How can a small protein grip a surface where oily leucines lie among charged arginines, lysines and glutamates? It has to cover the nonpolar atoms without stripping water from polar groups that it cannot pair. This problem arises on the helices and loops of the target, a MarR family winged helix-turn-helix transcriptional regulator from Streptomyces.

Target sequence: MQEKAREVVVEIDECVVFALGKAYQRAHGELKRRLRPLGLTVPQYSVLAGLWEQDGRTAAQLRERLVMDSATLTGVLDRLERSGLVVRSSDGRDRRLVRLRLTKAGTALREEVQRTVAELNAELLRLLPSQEAEPLRAALRTIAKGER

Starting minibinder, 68 residues: VVLSARRLSSGTVVAILDDDRTDYQYMAFLKGGRVTFYAPEAASDEDRRRYEPLAEEAARRVAREAAQ

Folding the sequences together gives this model.
Amino acid sequence: MQEKAREVVVEIDECVVFALGKAYQRAHGELKRRLRPLGLTVPQYSVLAGLWEQDGRTAAQLRERLVMDSATLTGVLDRLERSGLVVRSSDGRDRRLVRLRLTKAGTALREEVQRTVAELNAELLRLLPSQEAEPLRAALRTIAKGER
Amino acid sequence: VVLSARRLSSGTVVAILDDDRTDYQYMAFLKGGRVTFYAPEAASDEDRRRYEPLAEEAARRVAREAAQ
Repeated sequence: MQEKAREVVVEIDECVVFALGKAYQRAHGELKRRLRPLGLTVPQYSVLAGLWEQDGRTAAQLRERLVMDSATLTGVLDRLERSGLVVRSSDGRDRRLVRLRLTKAGTALREEVQRTVAELNAELLRLLPSQEAEPLRAALRTIAKGER
Repeated sequence: VVLSARRLSSGTVVAILDDDRTDYQYMAFLKGGRVTFYAPEAASDEDRRRYEPLAEEAARRVAREAAQ
């Protein structure tokens, strides 16, 4: 019986797709919980992070940087504008371009949000030997990109 | 109107006021004894005047409770 079962084995605990899904659910759930006191959702945080990296990006540049579809980005920007964190403006040289800029409030949130995210990252990586943190990040980037 | 306030690990207190009539969100930050209030640019002057003291008091209450 044991010898006959060895050809096809799909162990759920050995499935990378399942493992990534469980790790994502835990990490994403913790991020969501920690952003709530700051009045932010995870997608809102993502857009703010893109603007803290480079303010004044166009909507197209944000979509590319964040891998976010147009409808999702539009909804997130509407909420961020209603929260007074981001403003839309047309580009002075090309009125068809929408540029996104941080307000004073959006800029002021950076320190507290970055500390919150850094604390979560440290907590998650503390589950691993310290020398495994960078190899883990590299592996995740490789899988996400789909390139050798 | 939903108003919440919480002290962060940094010691900063954040108060969030959500106005479901407009879907606008207002914020107050209490840091080093100083309160800064942020409102959406489109918010009316009436709503700013109404909400600023509420958000500030919520932040200061949390700070006083933490000092106990």

All structures and outcomes here are computed, and none has been tested in the laboratory. Each step makes one replacement in the binder and is compared with the reference, the best design so far, which is initially the starting sequence.

What happens on changing aspartate 23 to tyrosine in the binder's third strand?

Prediction: The variant is predicted to bind more weakly. A small acid gives way to a large aromatic ring, but neither design is placed reliably on the target, so contacts cannot explain the loss.

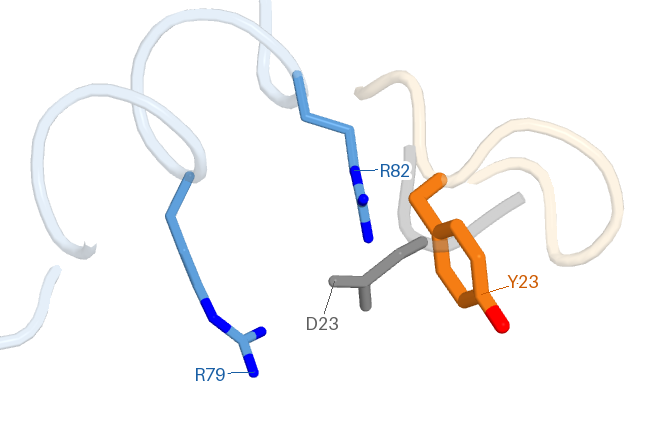
Aspartate 23 to tyrosine near target Arg79 and Arg82, with the old side chain gray, the new one orange and target residues blue. In every panel, a dashed line is a polar contact in that particular model; the discussion ignores those that don't recur across predictions.

On the same strand, what is the effect of methionine 27 to leucine?

Prediction: Predicted affinity decreases. Both side chains are nonpolar, but leucine is shorter and branched. Reach or flexibility may matter, although neither design has a dependable binding geometry to confirm it.

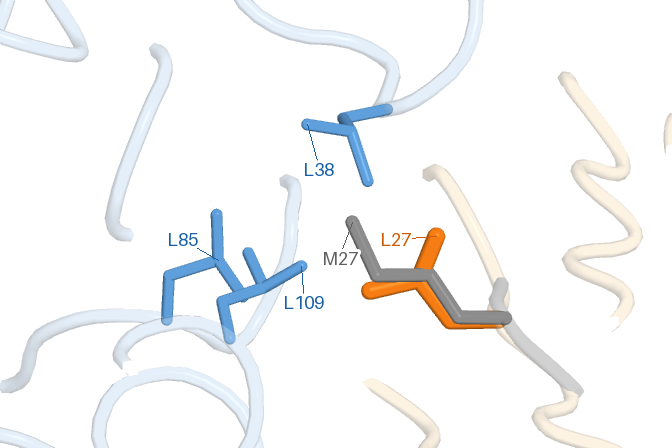
Methionine 27 to leucine, with target Leu38, Leu85 and Leu109.

Two residues further along, how does phenylalanine 29 to serine fare?

Prediction: It comes out behind in the prediction. Trading a ring for a small hydroxyl group removes much nonpolar surface, a plausible cost, though the binder's placement is uncertain before and after.

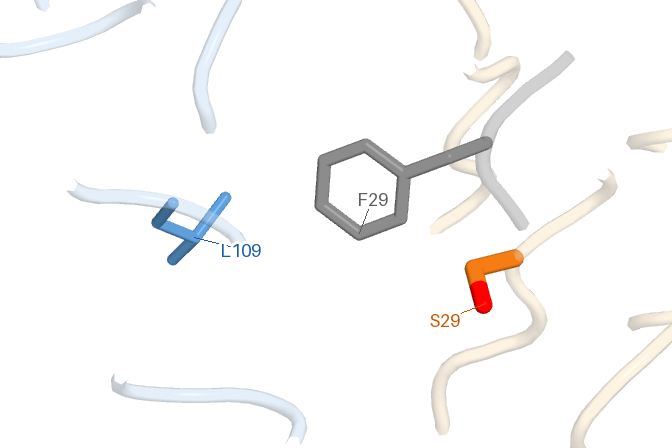
Phenylalanine 29 to serine beside target Leu109.

What does serine 10 to asparagine do in the loop between the first two strands?

Prediction: This replacement is predicted to diminish binding. The side chain stays polar but grows into an amide. With no settled complex for either design, the cause remains open.

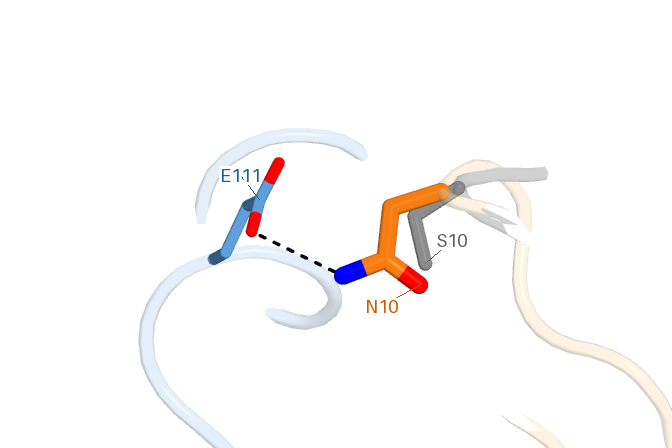
Serine 10 to asparagine near target Glu111, with the old binder laid onto the new pose.

In the fourth strand, what follows from tyrosine 38 to isoleucine?

Prediction: The result is a poorer predicted binder. Isoleucine is hydrophobic but lacks tyrosine's flat ring and hydroxyl. No trustworthy contacts show which difference counts.

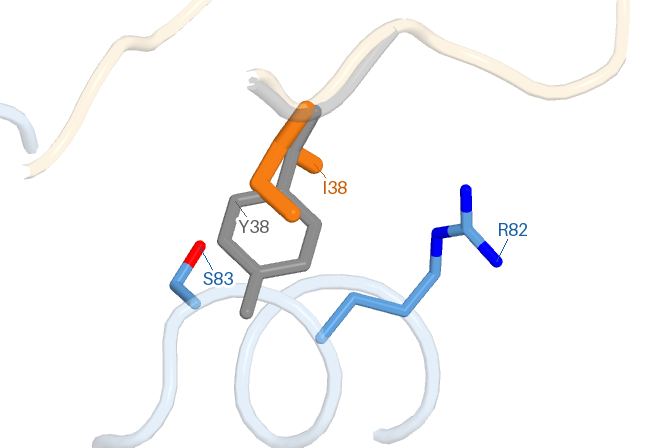
Tyrosine 38 to isoleucine near target Arg82 and Ser83, with the old binder superimposed on the new pose.

How does the second strand respond to valine 14 to phenylalanine?

Prediction: Predicted affinity is about the same, and valine stays. The larger nonpolar side chain leaves the binder's position on the target unresolved.

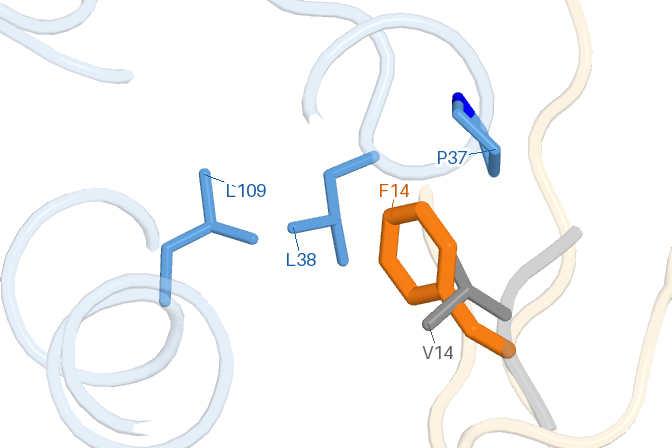
Valine 14 to phenylalanine, with target Pro37, Leu38 and Leu109.

What about tyrosine 38 to arginine?

Prediction: This variant is predicted to bind more weakly, so the starting design remains the reference. There are still no reliable contacts to compare, but losses with both a charged and an aliphatic residue suggest that tyrosine itself suits this position.

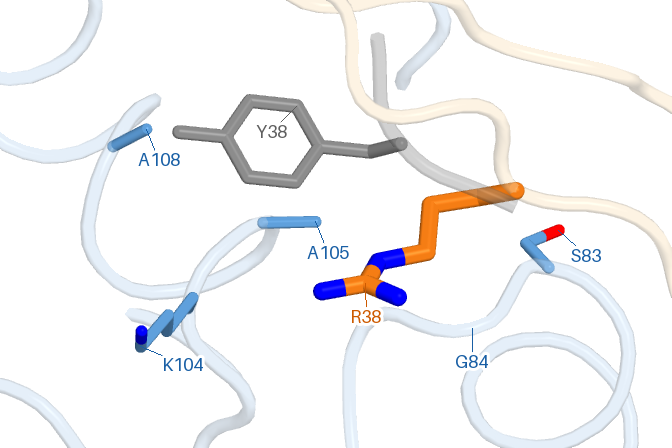
Tyrosine 38 to arginine, with target Ser83, Gly84, Lys104, Ala105 and Ala108.

Back in the third strand, what comes of glutamine 25 to arginine?

Prediction: Predicted affinity increases, and this variant becomes the reference. Where the glutamine design has no clear placement, this one sits in a defined position. Binder Arg25 forms a hydrogen bond to the backbone of target Gly39 and rests against target Ser83. Arginine is long and tipped with hydrogen bond donors, so it may anchor the binder by reaching a backbone carbonyl in the target's loop.

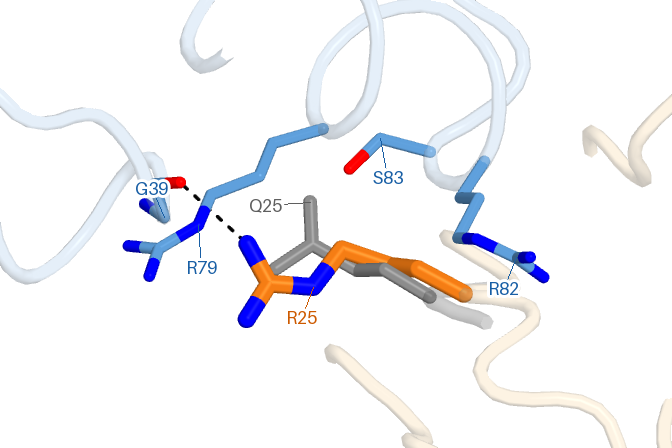
Glutamine 25 to arginine, with target Gly39, Arg79, Arg82 and Ser83.

In the binder's helix, what is the effect of alanine 59 to serine?

Prediction: The variant comes out far behind in the prediction. Binder Ala59 makes no consistent contact with the target, yet with serine the binder loses its defined placement. Contacts do not explain this. Serine is more polar and less favorable in a helix, so it may unsettle the binder's own fold.

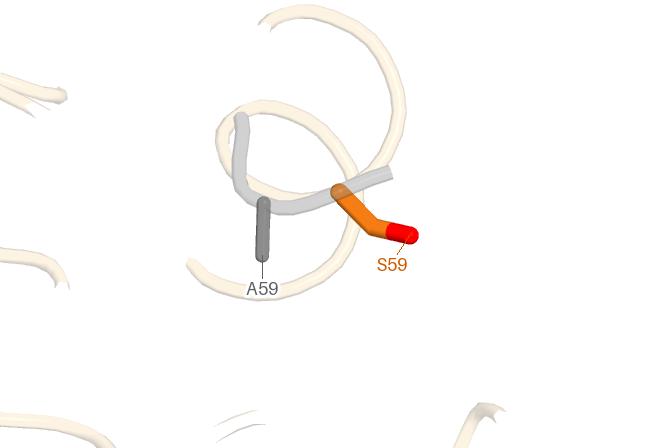
Alanine 59 to serine, with the variant laid onto the earlier pose and no target residue close enough to draw.

What happens with aspartate 23 to glycine, which removes a side chain altogether?

Prediction: The design is predicted to bind more tightly and becomes the reference, carrying Gly23 and Arg25. Binder Asp23 lies against target Arg82, whereas glycine only grazes it, so added contact is not the explanation. Since tyrosine fares worse here in the starting design, the position may favor minimal bulk or a freer backbone.

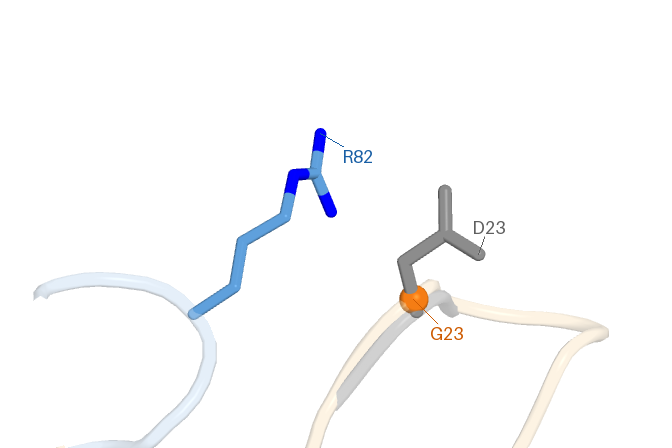
Aspartate 23 to glycine beside target Arg82.

Toward the other end of that strand, how does lysine 31 to histidine compare?

Prediction: It is a poorer predicted binder. Binder Lys31 forms a salt bridge with target Glu111, while also lying near the positive charge of target Arg115. Histidine, shorter and mostly neutral, keeps no lasting contact. Losing the bridge apparently costs more than any relief from repulsion returns.

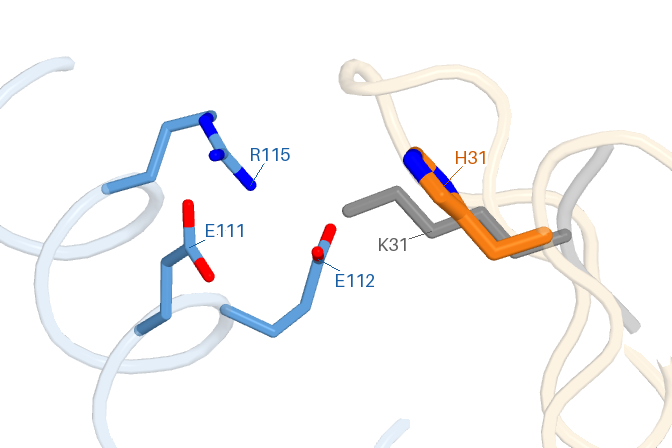
Lysine 31 to histidine, with target Glu111, Glu112 and Arg115.

What does tyrosine 24 to glutamate do, also in the third strand?

Prediction: Predicted affinity decreases. Binder Tyr24 leans on target Arg82, which glutamate hardly reaches, and binder Pro40 also loses its contact with target Gly84. An acid might seem a natural partner for arginine, but a broad ring appears to serve better here.

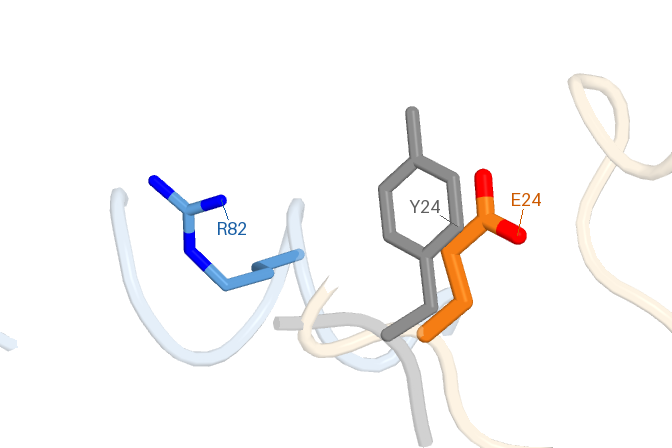
Tyrosine 24 to glutamate beside target Arg82.

Returning to the fourth strand, how does tyrosine 38 to methionine fare?

Prediction: This replacement is predicted to diminish binding sharply. In the reference, binder Tyr38 lies across target Lys104, Ala105 and Ala108, whereas the methionine variant has no secure position. The small alanines probably leave a flat stretch of helix that a rigid ring covers better than a flexible chain.

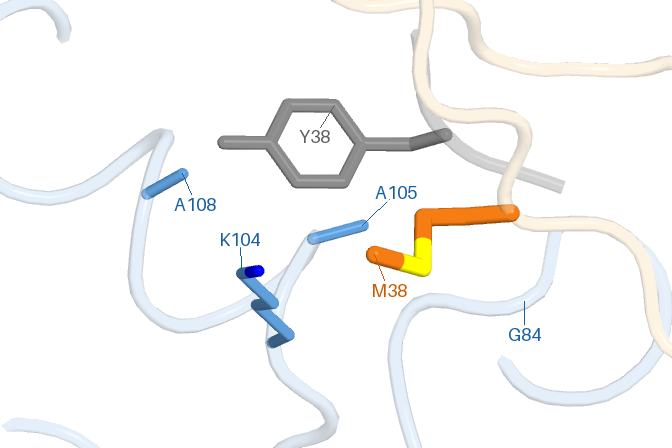
Tyrosine 38 to methionine, with target Gly84, Lys104, Ala105 and Ala108.

What follows from arginine 25 to tyrosine?

Prediction: The variant is predicted to bind far more weakly. Besides its contacts with target Gly39 and Ser83, binder Arg25 shares a backbone-to-backbone hydrogen bond with target Arg82. With tyrosine, the complex is no longer well defined. Like glutamine, tyrosine can donate a hydrogen bond, but neither seems to match arginine's combination of reach, flexibility and charge.

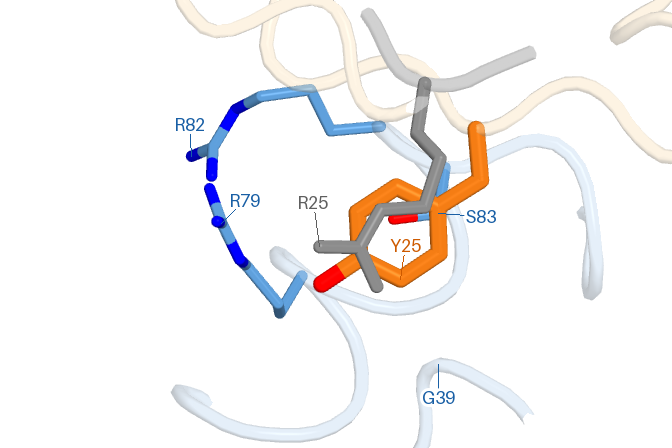
Arginine 25 to tyrosine, with target Gly39, Arg79, Arg82 and Ser83.

In the loop after the fourth strand, what comes of glutamate 41 to valine?

Prediction: Predicted affinity decreases steeply. Binder Glu41 only brushes target Val87 and Thr103, yet valine leaves the binder's placement in doubt. Such light contacts do not account for the loss. A branched, nonpolar residue may alter the loop's shape or its solvation.

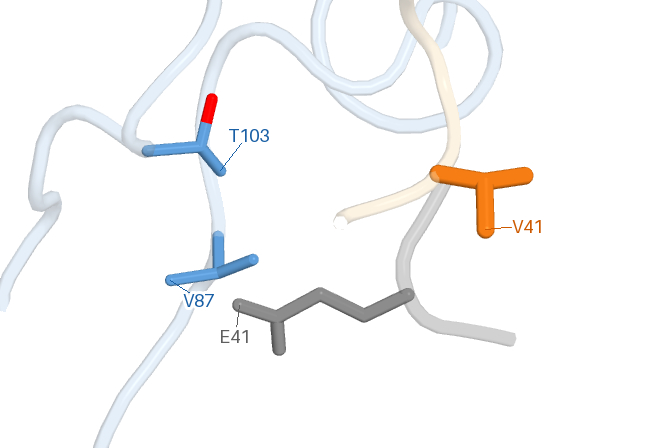
Glutamate 41 to valine near target Val87 and Thr103, with the variant overlaid on the earlier pose.

How does tyrosine 38 to glutamine compare with the reference?

Prediction: It is a far poorer predicted binder. The ring that covers target Lys104, Ala105 and Ala108 is gone, and no clear binding arrangement remains. Isoleucine, arginine, methionine and glutamine all fall behind tyrosine, which points to the ring's shape, although no step separates the ring from its hydroxyl.

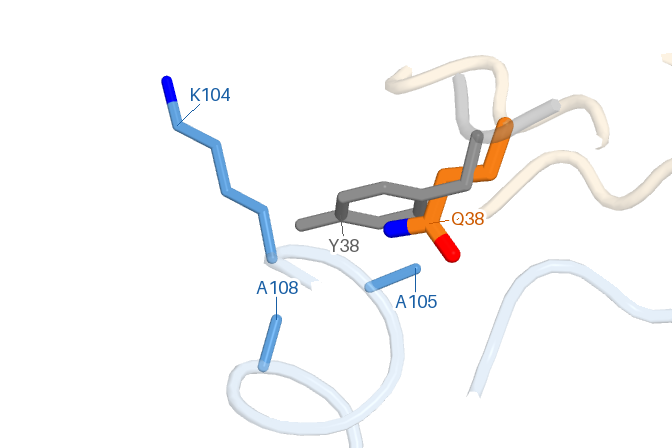
Tyrosine 38 to glutamine, with target Lys104, Ala105 and Ala108.

In the second strand, what is the effect of valine 14 to leucine?

Prediction: The replacement is predicted to boost binding greatly, and it is kept. Binder Val14 only skims target Pro37 and Leu38, while leucine, one carbon longer, settles against Leu38. Elsewhere, binder Arg6 gains a hydrogen bond to the backbone of target Pro37, and binder Met27 now meets target Leu85. A closer local fit may therefore seat the neighboring strands too. Phenylalanine brings no gain here, suggesting that shape matters as well as size, though that step uses the starting design.

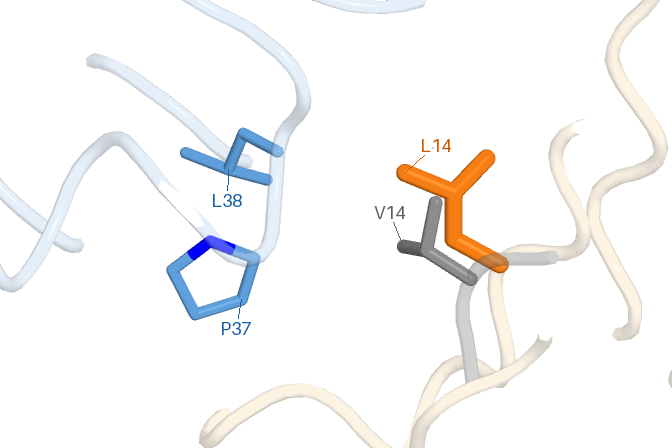
Valine 14 to leucine, with target Pro37 and Leu38.

The best design overall combines valine 14 to leucine, aspartate 23 to glycine and glutamine 25 to arginine. It is predicted to bind far more tightly than the start, and its interface is modelled with confidence.

Final sequence: VVLSARRLSSGTVLAILDDDRTGYRYMAFLKGGRVTFYAPEAASDEDRRRYEPLAEEAARRVAREAAQ

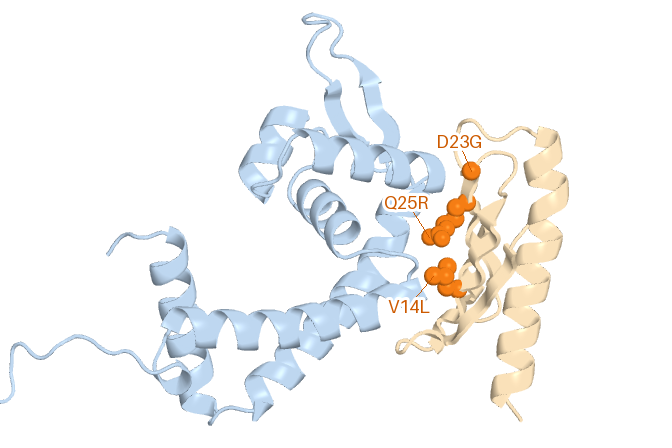
The whole final complex, with the target pale blue, the binder pale orange and the side chains that differ from the start as orange spheres.

Against this target, the predictions favor a sheet that presents well-fitted nonpolar side chains. Binder Leu8 and Leu14 cover target Leu38, flexible binder Met27 meets target Leu85, and aromatic binder Phe29 meets target Leu109. Tyrosine is preferred at binder position 38, over target Lys104, Ala105 and Ala108, and at position 24, against target Arg82.

Among polar contacts, the predictions favor a long donor, arginine, at binder position 25 for the backbone of target Gly39, and a positive lysine at position 31 for target Glu111. The modelled interface also has binder Arg6 bonding to the backbone of target Pro37, and small hydroxyl residues facing acids: binder Ser10 and Thr12 with target Glu112, and binder Ser9 with target Glu119.

The predictions disfavor bulk at binder position 23, an amide at 10, leucine at 27, loss of the rings at 24, 29 and 38, and loss of the long basic side chains at 25 and 31. They also favor keeping binder Glu41 and Ala59, even though these residues make little or no contact with the target.